Engineer: What kind of surface does the binder cover?

Analyst: A mostly helical patch near the N-terminus of a tetratricopeptide repeat protein from Chromatiaceae, where arginines and glutamines lie beside nonpolar side chains. All structures and binding outcomes here are computed, with no measured affinities behind them.

Engineer: The target sequence is MPPAVAALAKRAEQQRQSGDAGGAAATLERALRIQPQEAYLWNRLARVRLEQGMSESASKLATRSNTLTGDQPALKRNNWEIIATARRQAGDLQGALEAERKAGGG

The starting minibinder is QPPAALDSAEDLEDVLEGMFDANDDTEVSVDEISRELAEALEHFSERLREPIRRYLEENKGKRVTIAEFVEAVA

The predicted pose of the binder on its target:
Amino acid sequence: MPPAVAALAKRAEQQRQSGDAGGAAATLERALRIQPQEAYLWNRLARVRLEQGMSESASKLATRSNTLTGDQPALKRNNWEIIATARRQAGDLQGALEAERKAGGG
Amino acid sequence: QPPAALDSAEDLEDVLEGMFDANDDTEVSVDEISRELAEALEHFSERLREPIRRYLEENKGKRVTIAEFVEAVA
């Protein structure tokens, strides 16, 4: 990960932990302008959107992260956990159970 | 050629705050800024790259806050 991208990801995590979800999302979006193919950044943005209660956005972003992960099983599992939580927030229980199996089945 | 991903004062400030951990220490040396930005500068627009380089050259050995640096170059 290039140094500028790593710095922005670190800043976004600081913002998220302090309760500034809007700032965290904006910072991650800037990092994605530099490195849009970095699965980790999409995963972090999905986490922020999940915490904002934006279930559909969170699920879409975690799914995009999964298209970029390659051979990163831990990141894929985390993405499925986000999707599962997002589906529960949206009332899609069957979809959430399927996502939980994919998170656990790896 | 794609446009530069970083081209605003806010972008520069967020990068520097991440690099220096943004603890309560807002003052850094210009030499430290120069070292931390060395590889990152290519991601900034040409509009920002030249003022940054000029400031770093003209202010070697000085200390500035992140806010003062960003104000001066962006």

What about S to P at binder position 45?

Analyst: S45 is in a loop, with no contacts to assign because the starting design has no reliable pose. The variant ranks better and becomes the parent, the design to beat. P45 makes no consistent target contact, so any benefit is probably indirect, perhaps a stiffer loop.

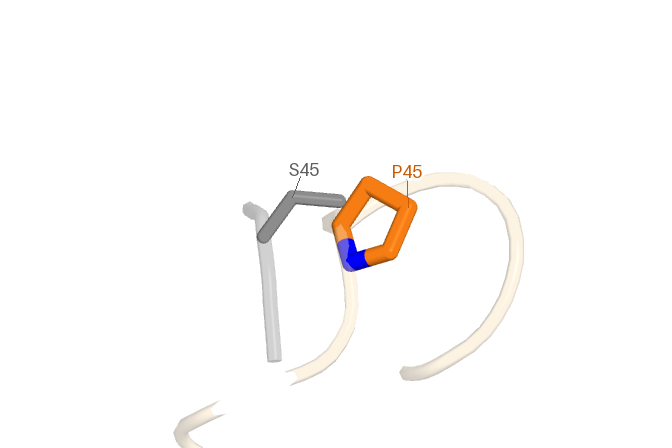
S to P at position 45, with no target residue in range; close-ups show old side chains gray, new ones orange and target residues blue. Here and below, any dashes link polar atoms that lie close in one sampled model; some don't hold up in repeat predictions, and the text doesn't count them.

Engineer: And E to R at position 13 with D to G at position 21?

Analyst: E13, in helix 1, has no lasting contact. Loop residue D21 rests against target K10 and hydrogen-bonds to Q14. The pair is predicted to bind better and is carried forward. R13 finds no regular partner and G21 only grazes target Q14, so the contacts don't explain the gain.

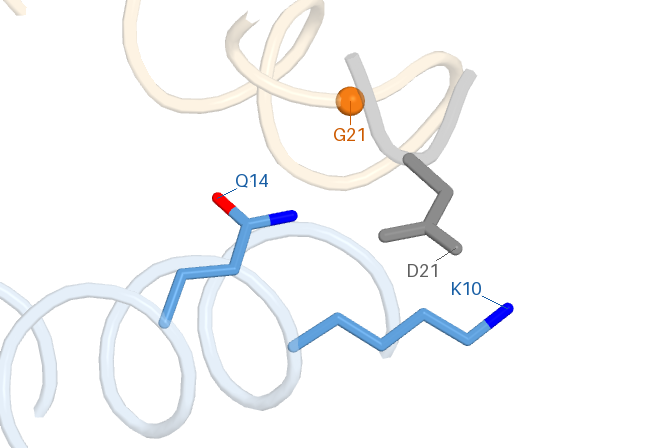
D to G at position 21, with target K10 and Q14.

Engineer: What does E to Q at position 39 do?

Analyst: E39, in helix 2, lies against target P3 and hydrogen-bonds to the backbone of A4. The substitution is predicted to be very damaging, leaving no dependable pose. Glutamine is similar in size but neutral, so the charge may matter: a carboxylate suits the exposed backbone NH groups where a target helix begins.

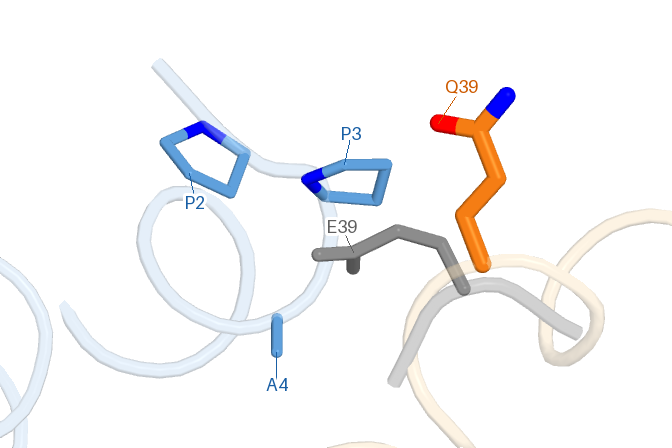
E to Q at position 39, with target P2, P3 and A4.

Engineer: How about A to P at position 5 with E to L at position 17?

Analyst: Loop residue A5 touches target R33 and I34. E17, in helix 1, packs and forms a salt bridge with target R11, and its backbone hydrogen-bonds to Q14. This variant ranks far better and is the new parent. P5 sits against target I34 and gains a backbone hydrogen bond to R33. L17 keeps the packing and backbone bond without the salt bridge, while binder R13 now lies near the like-charged target R11. Proline may steady the loop and leucine may suit the arginine's aliphatic stem, but their shares can't be separated.

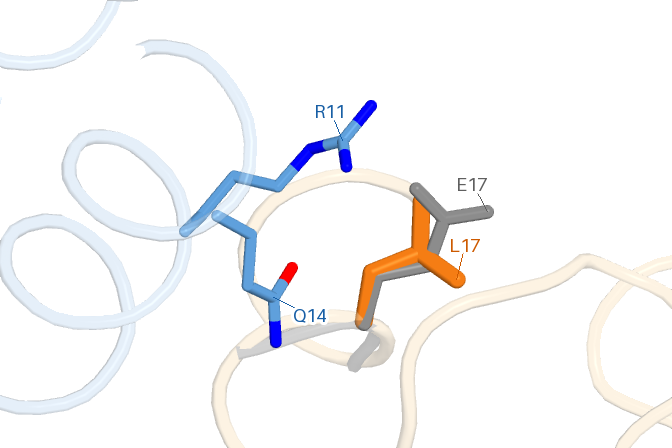
E to L at position 17, with target R11 and Q14.

Engineer: What about L to H at position 6 with R to Y at position 13?

Analyst: Loop residue L6 nestles against target L8 and I34, and R13 has only that like charge nearby. The calculation strongly disfavors the pair, and no convincing pose remains. A polar histidine may suit those greasy neighbors poorly, though the tyrosine could also contribute.

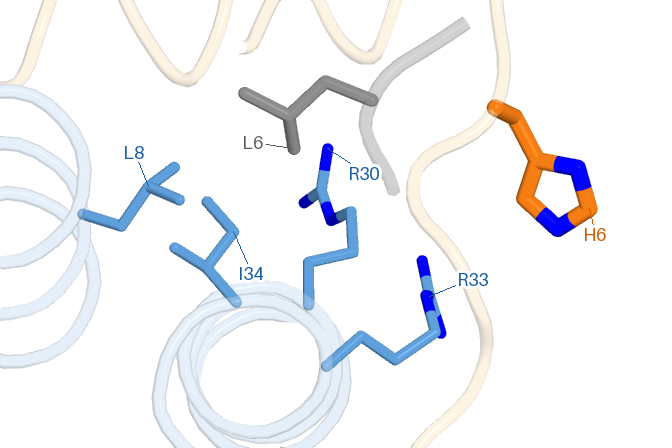
L to H at position 6, overlaid on the parent's pose, with target L8, R30, R33 and I34.

Engineer: And L to Y at position 6 alone?

Analyst: That replaces the same leucine against target L8 and I34. It is predicted to bind far worse, again without a reliable pose. The site seems to need leucine's aliphatic shape rather than a flat ring with a polar group.

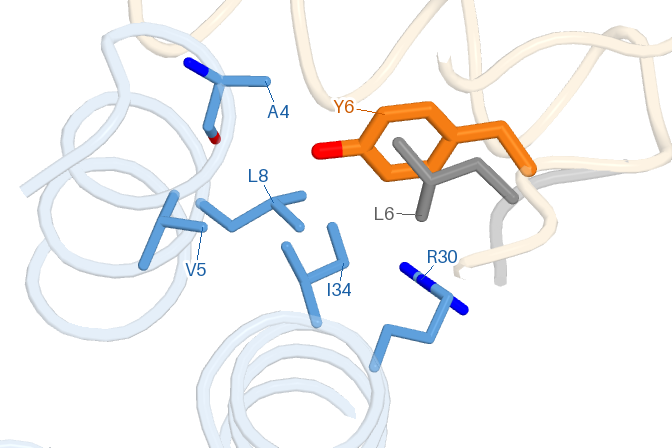
L to Y at position 6, with target A4, V5, L8, R30 and I34.

Engineer: What happens with P to D at position 5 and D to W at position 14?

Analyst: P5 holds target R33 and I34. D14, in helix 1, lies against target R11 and forms salt bridges with both R11 and R30. The variant is far inferior by the score, and its placement is uncertain. Tryptophan cannot make those bridges and aspartate puts a charge by target I34; either could be responsible.

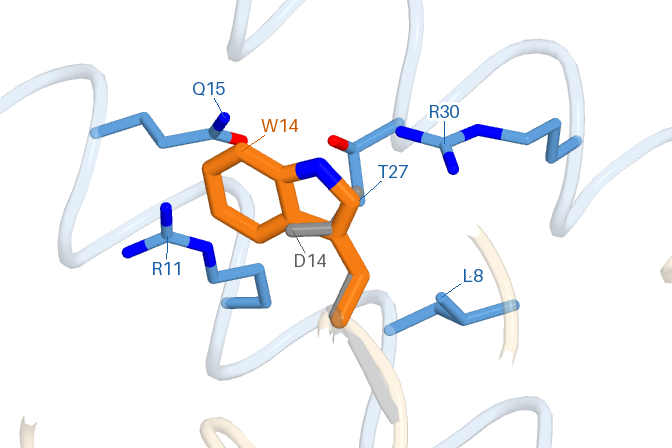
D to W at position 14, overlaid on the parent's pose, with target L8, R11, Q15, T27 and R30.

Engineer: And P to R at position 5 with E to D at position 39?

Analyst: P5 has those same contacts, and in this parent E39 just rests on target P3. The pair ranks worse. R5 still touches target I34 and hydrogen-bonds to the backbone of R33, D39 still meets P3, and binder G21 gains a backbone hydrogen bond to target Q14. The contacts don't explain the drop; lost rigidity or a shorter acid might.

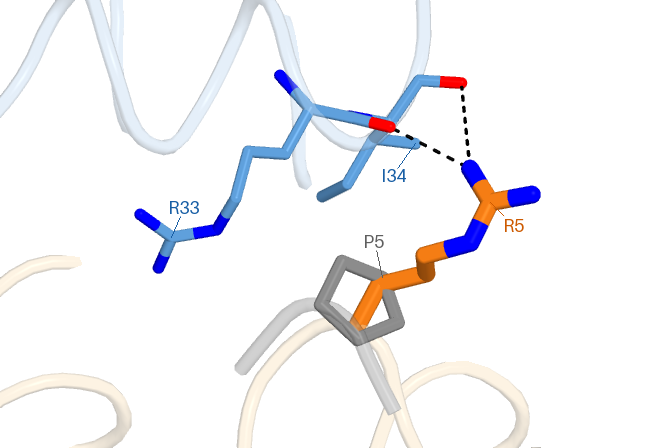
P to R at position 5, with target R33 and I34.

Engineer: What about P to F at position 5 with D to P at position 11?

Analyst: Besides the proline at target R33 and I34, this replaces D11, which packs and forms a salt bridge with target R30. It is predicted to be highly damaging, with no trustworthy pose. Proline removes the charge and may distort helix 1, although the phenylalanine could share the blame.

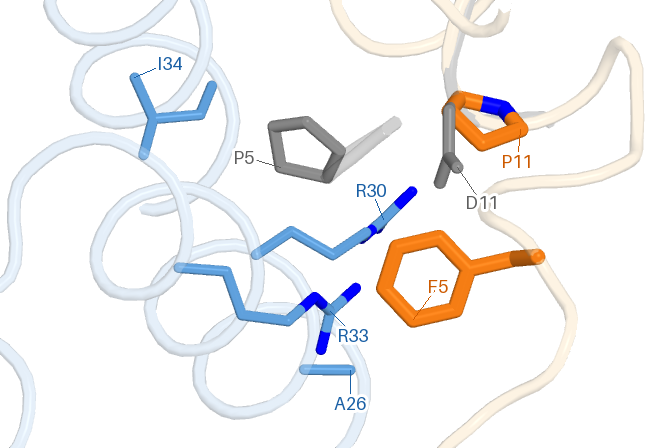
P to F at position 5 and D to P at position 11, overlaid on the parent's pose, with target A26, R30, R33 and I34.

Engineer: How does R to Y at position 13 fare with V to R at position 15?

Analyst: R13 is near target R11, and V15, in helix 1, touches target L8. The variant ranks far worse and has no settled pose. A long cation probably fits badly against leucine amid target arginines, but the tyrosine's effect isn't isolated.

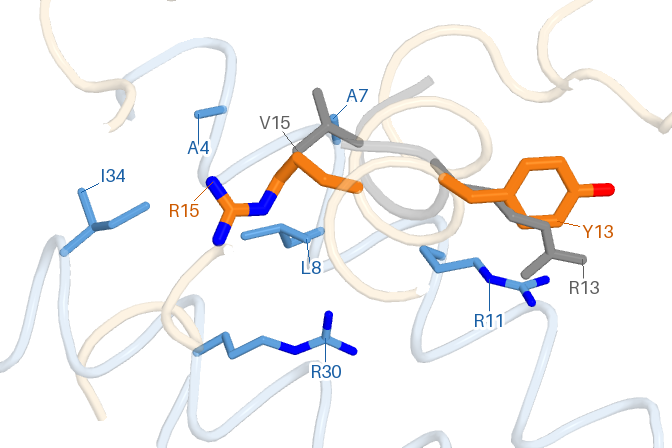
R to Y at position 13 and V to R at position 15, overlaid on the parent's pose, with target A4, A7, L8, R11, R30 and I34.

Engineer: And E to Q at position 10 with V to A at position 15?

Analyst: E10, in helix 1, only brushes target R30, while V15 meets target L8. Predicted binding is much worse, with no clear pose. Alanine may leave a gap where valine fits, and neutralizing E10 may reduce attraction to this basic patch.

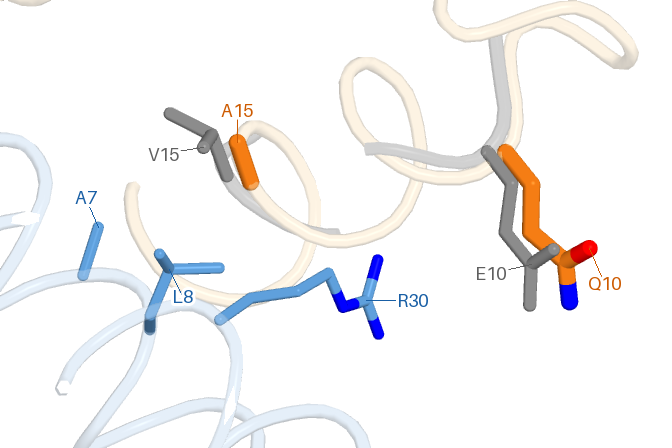
V to A at position 15 and E to Q at position 10, overlaid on the parent's pose, with target A7, L8 and R30.

Engineer: What about G to N at position 21?

Analyst: G21 makes only glancing contact with target Q14. The calculation disfavors the substitution, even though N21 hydrogen-bonds to target Q14 and binder M19 gains contact with target P3. Those additions don't explain the result; the loop may prefer glycine's backbone freedom.

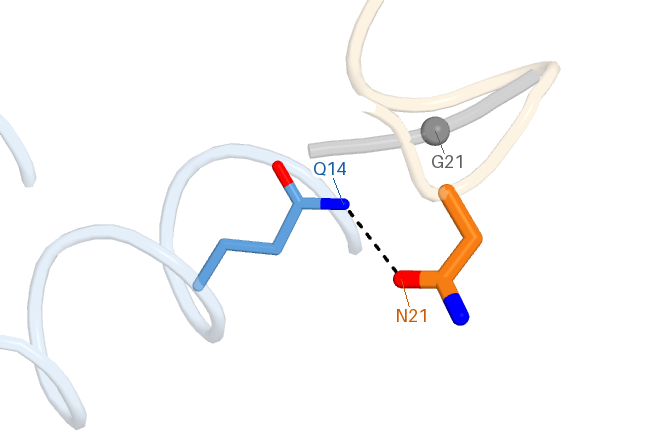
G to N at position 21, with target Q14.

Engineer: And E to M at position 39?

Analyst: E39 rests on target P3. The variant is predicted to bind far worse, although M39 touches P3 too. As with glutamine, the missing negative charge is a plausible cause.

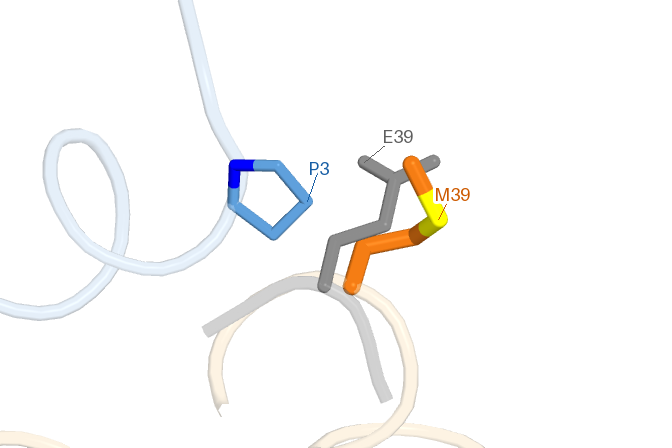
E to M at position 39, with target P3.

Engineer: How about L to W at position 17 with E to Q at position 39?

Analyst: L17 lies along target R11 with its backbone bonded to Q14, and E39 meets target P3. The pair is far inferior by the score. All those contacts persist, and binder R13 is no longer close to target R11. Since Q39 alone is damaging in an earlier parent, tryptophan need not be the cause.

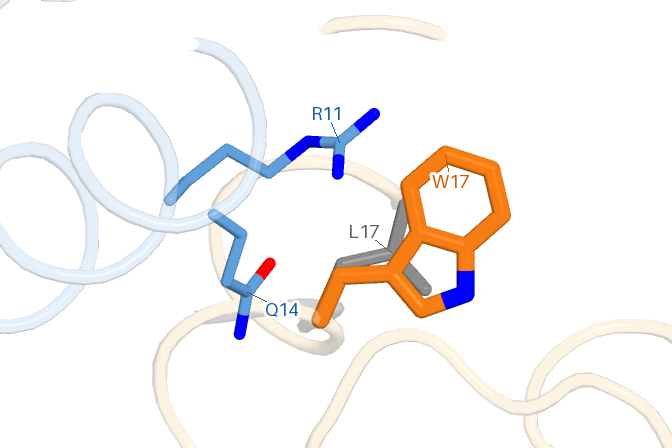
L to W at position 17, with target R11 and Q14.

Engineer: What does L to A at position 6 do?

Analyst: It shortens the side chain touching target L8 and I34. The calculation heavily disfavors it and finds no reliable pose. Alanine probably underfills the site, so both size and shape seem to count here.

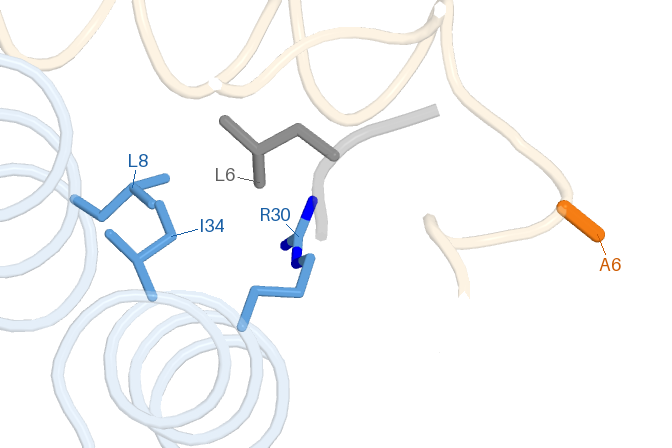
L to A at position 6, overlaid on the parent's pose, with target L8, R30 and I34.

Engineer: And E to I at position 42 with K to L at position 60?

Analyst: Neither E42, in helix 2, nor loop residue K60 consistently touches the target. The variant ranks worse. The new residues make no lasting contact either, so the interface offers no explanation; exposed hydrophobic groups may suit the binder poorly.

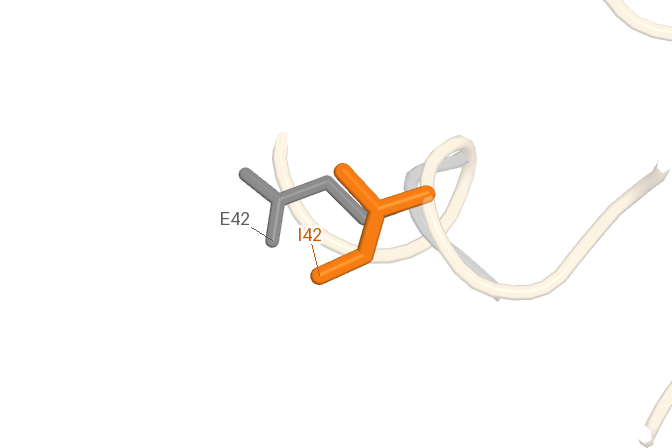
E to I at position 42, with no target residue in range.

Engineer: Which design is best overall?

Analyst: The parent carrying P5, R13, L17, G21 and P45. It ranks far better than the start and has a confidently predicted interface.

Its sequence is QPPAPLDSAEDLRDVLLGMFGANDDTEVSVDEISRELAEALEHFPERLREPIRRYLEENKGKRVTIAEFVEAVA

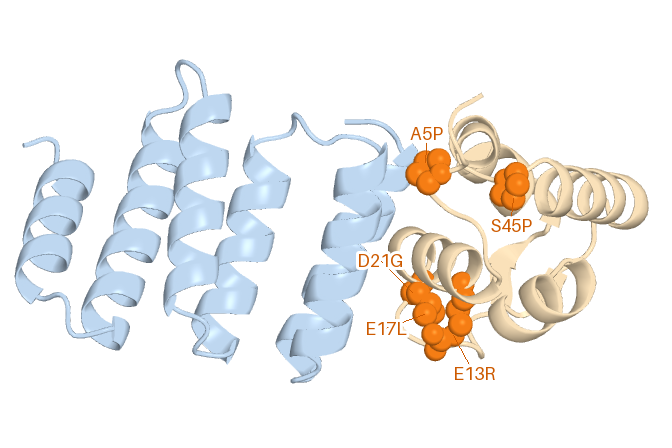
The final complex, with the target pale blue, the binder pale orange and side chains that differ from the start as orange spheres.

Engineer: So what does this target want from a binder?

Analyst: The predictions favor aliphatic packing flanked by acids. The clearest preferences are leucine at binder position 6, against target L8 and I34, and glutamate at 39, beside target P3. Paired substitutions suggest keeping valine at 15 against target L8, aspartates at 11 and 14 facing the target arginines, proline at 5 by target R33 and I34, and leucine at 17 along target R11. Binder M19, A40 and H43 also cover target A7, A4 and I34, respectively, but are untested.

Glycine at 21 and proline at 45 are favored despite little or no contact. The predictions argue against rings or a small side chain at 6, neutral residues at 39, and asparagine at 21, despite its extra hydrogen bond.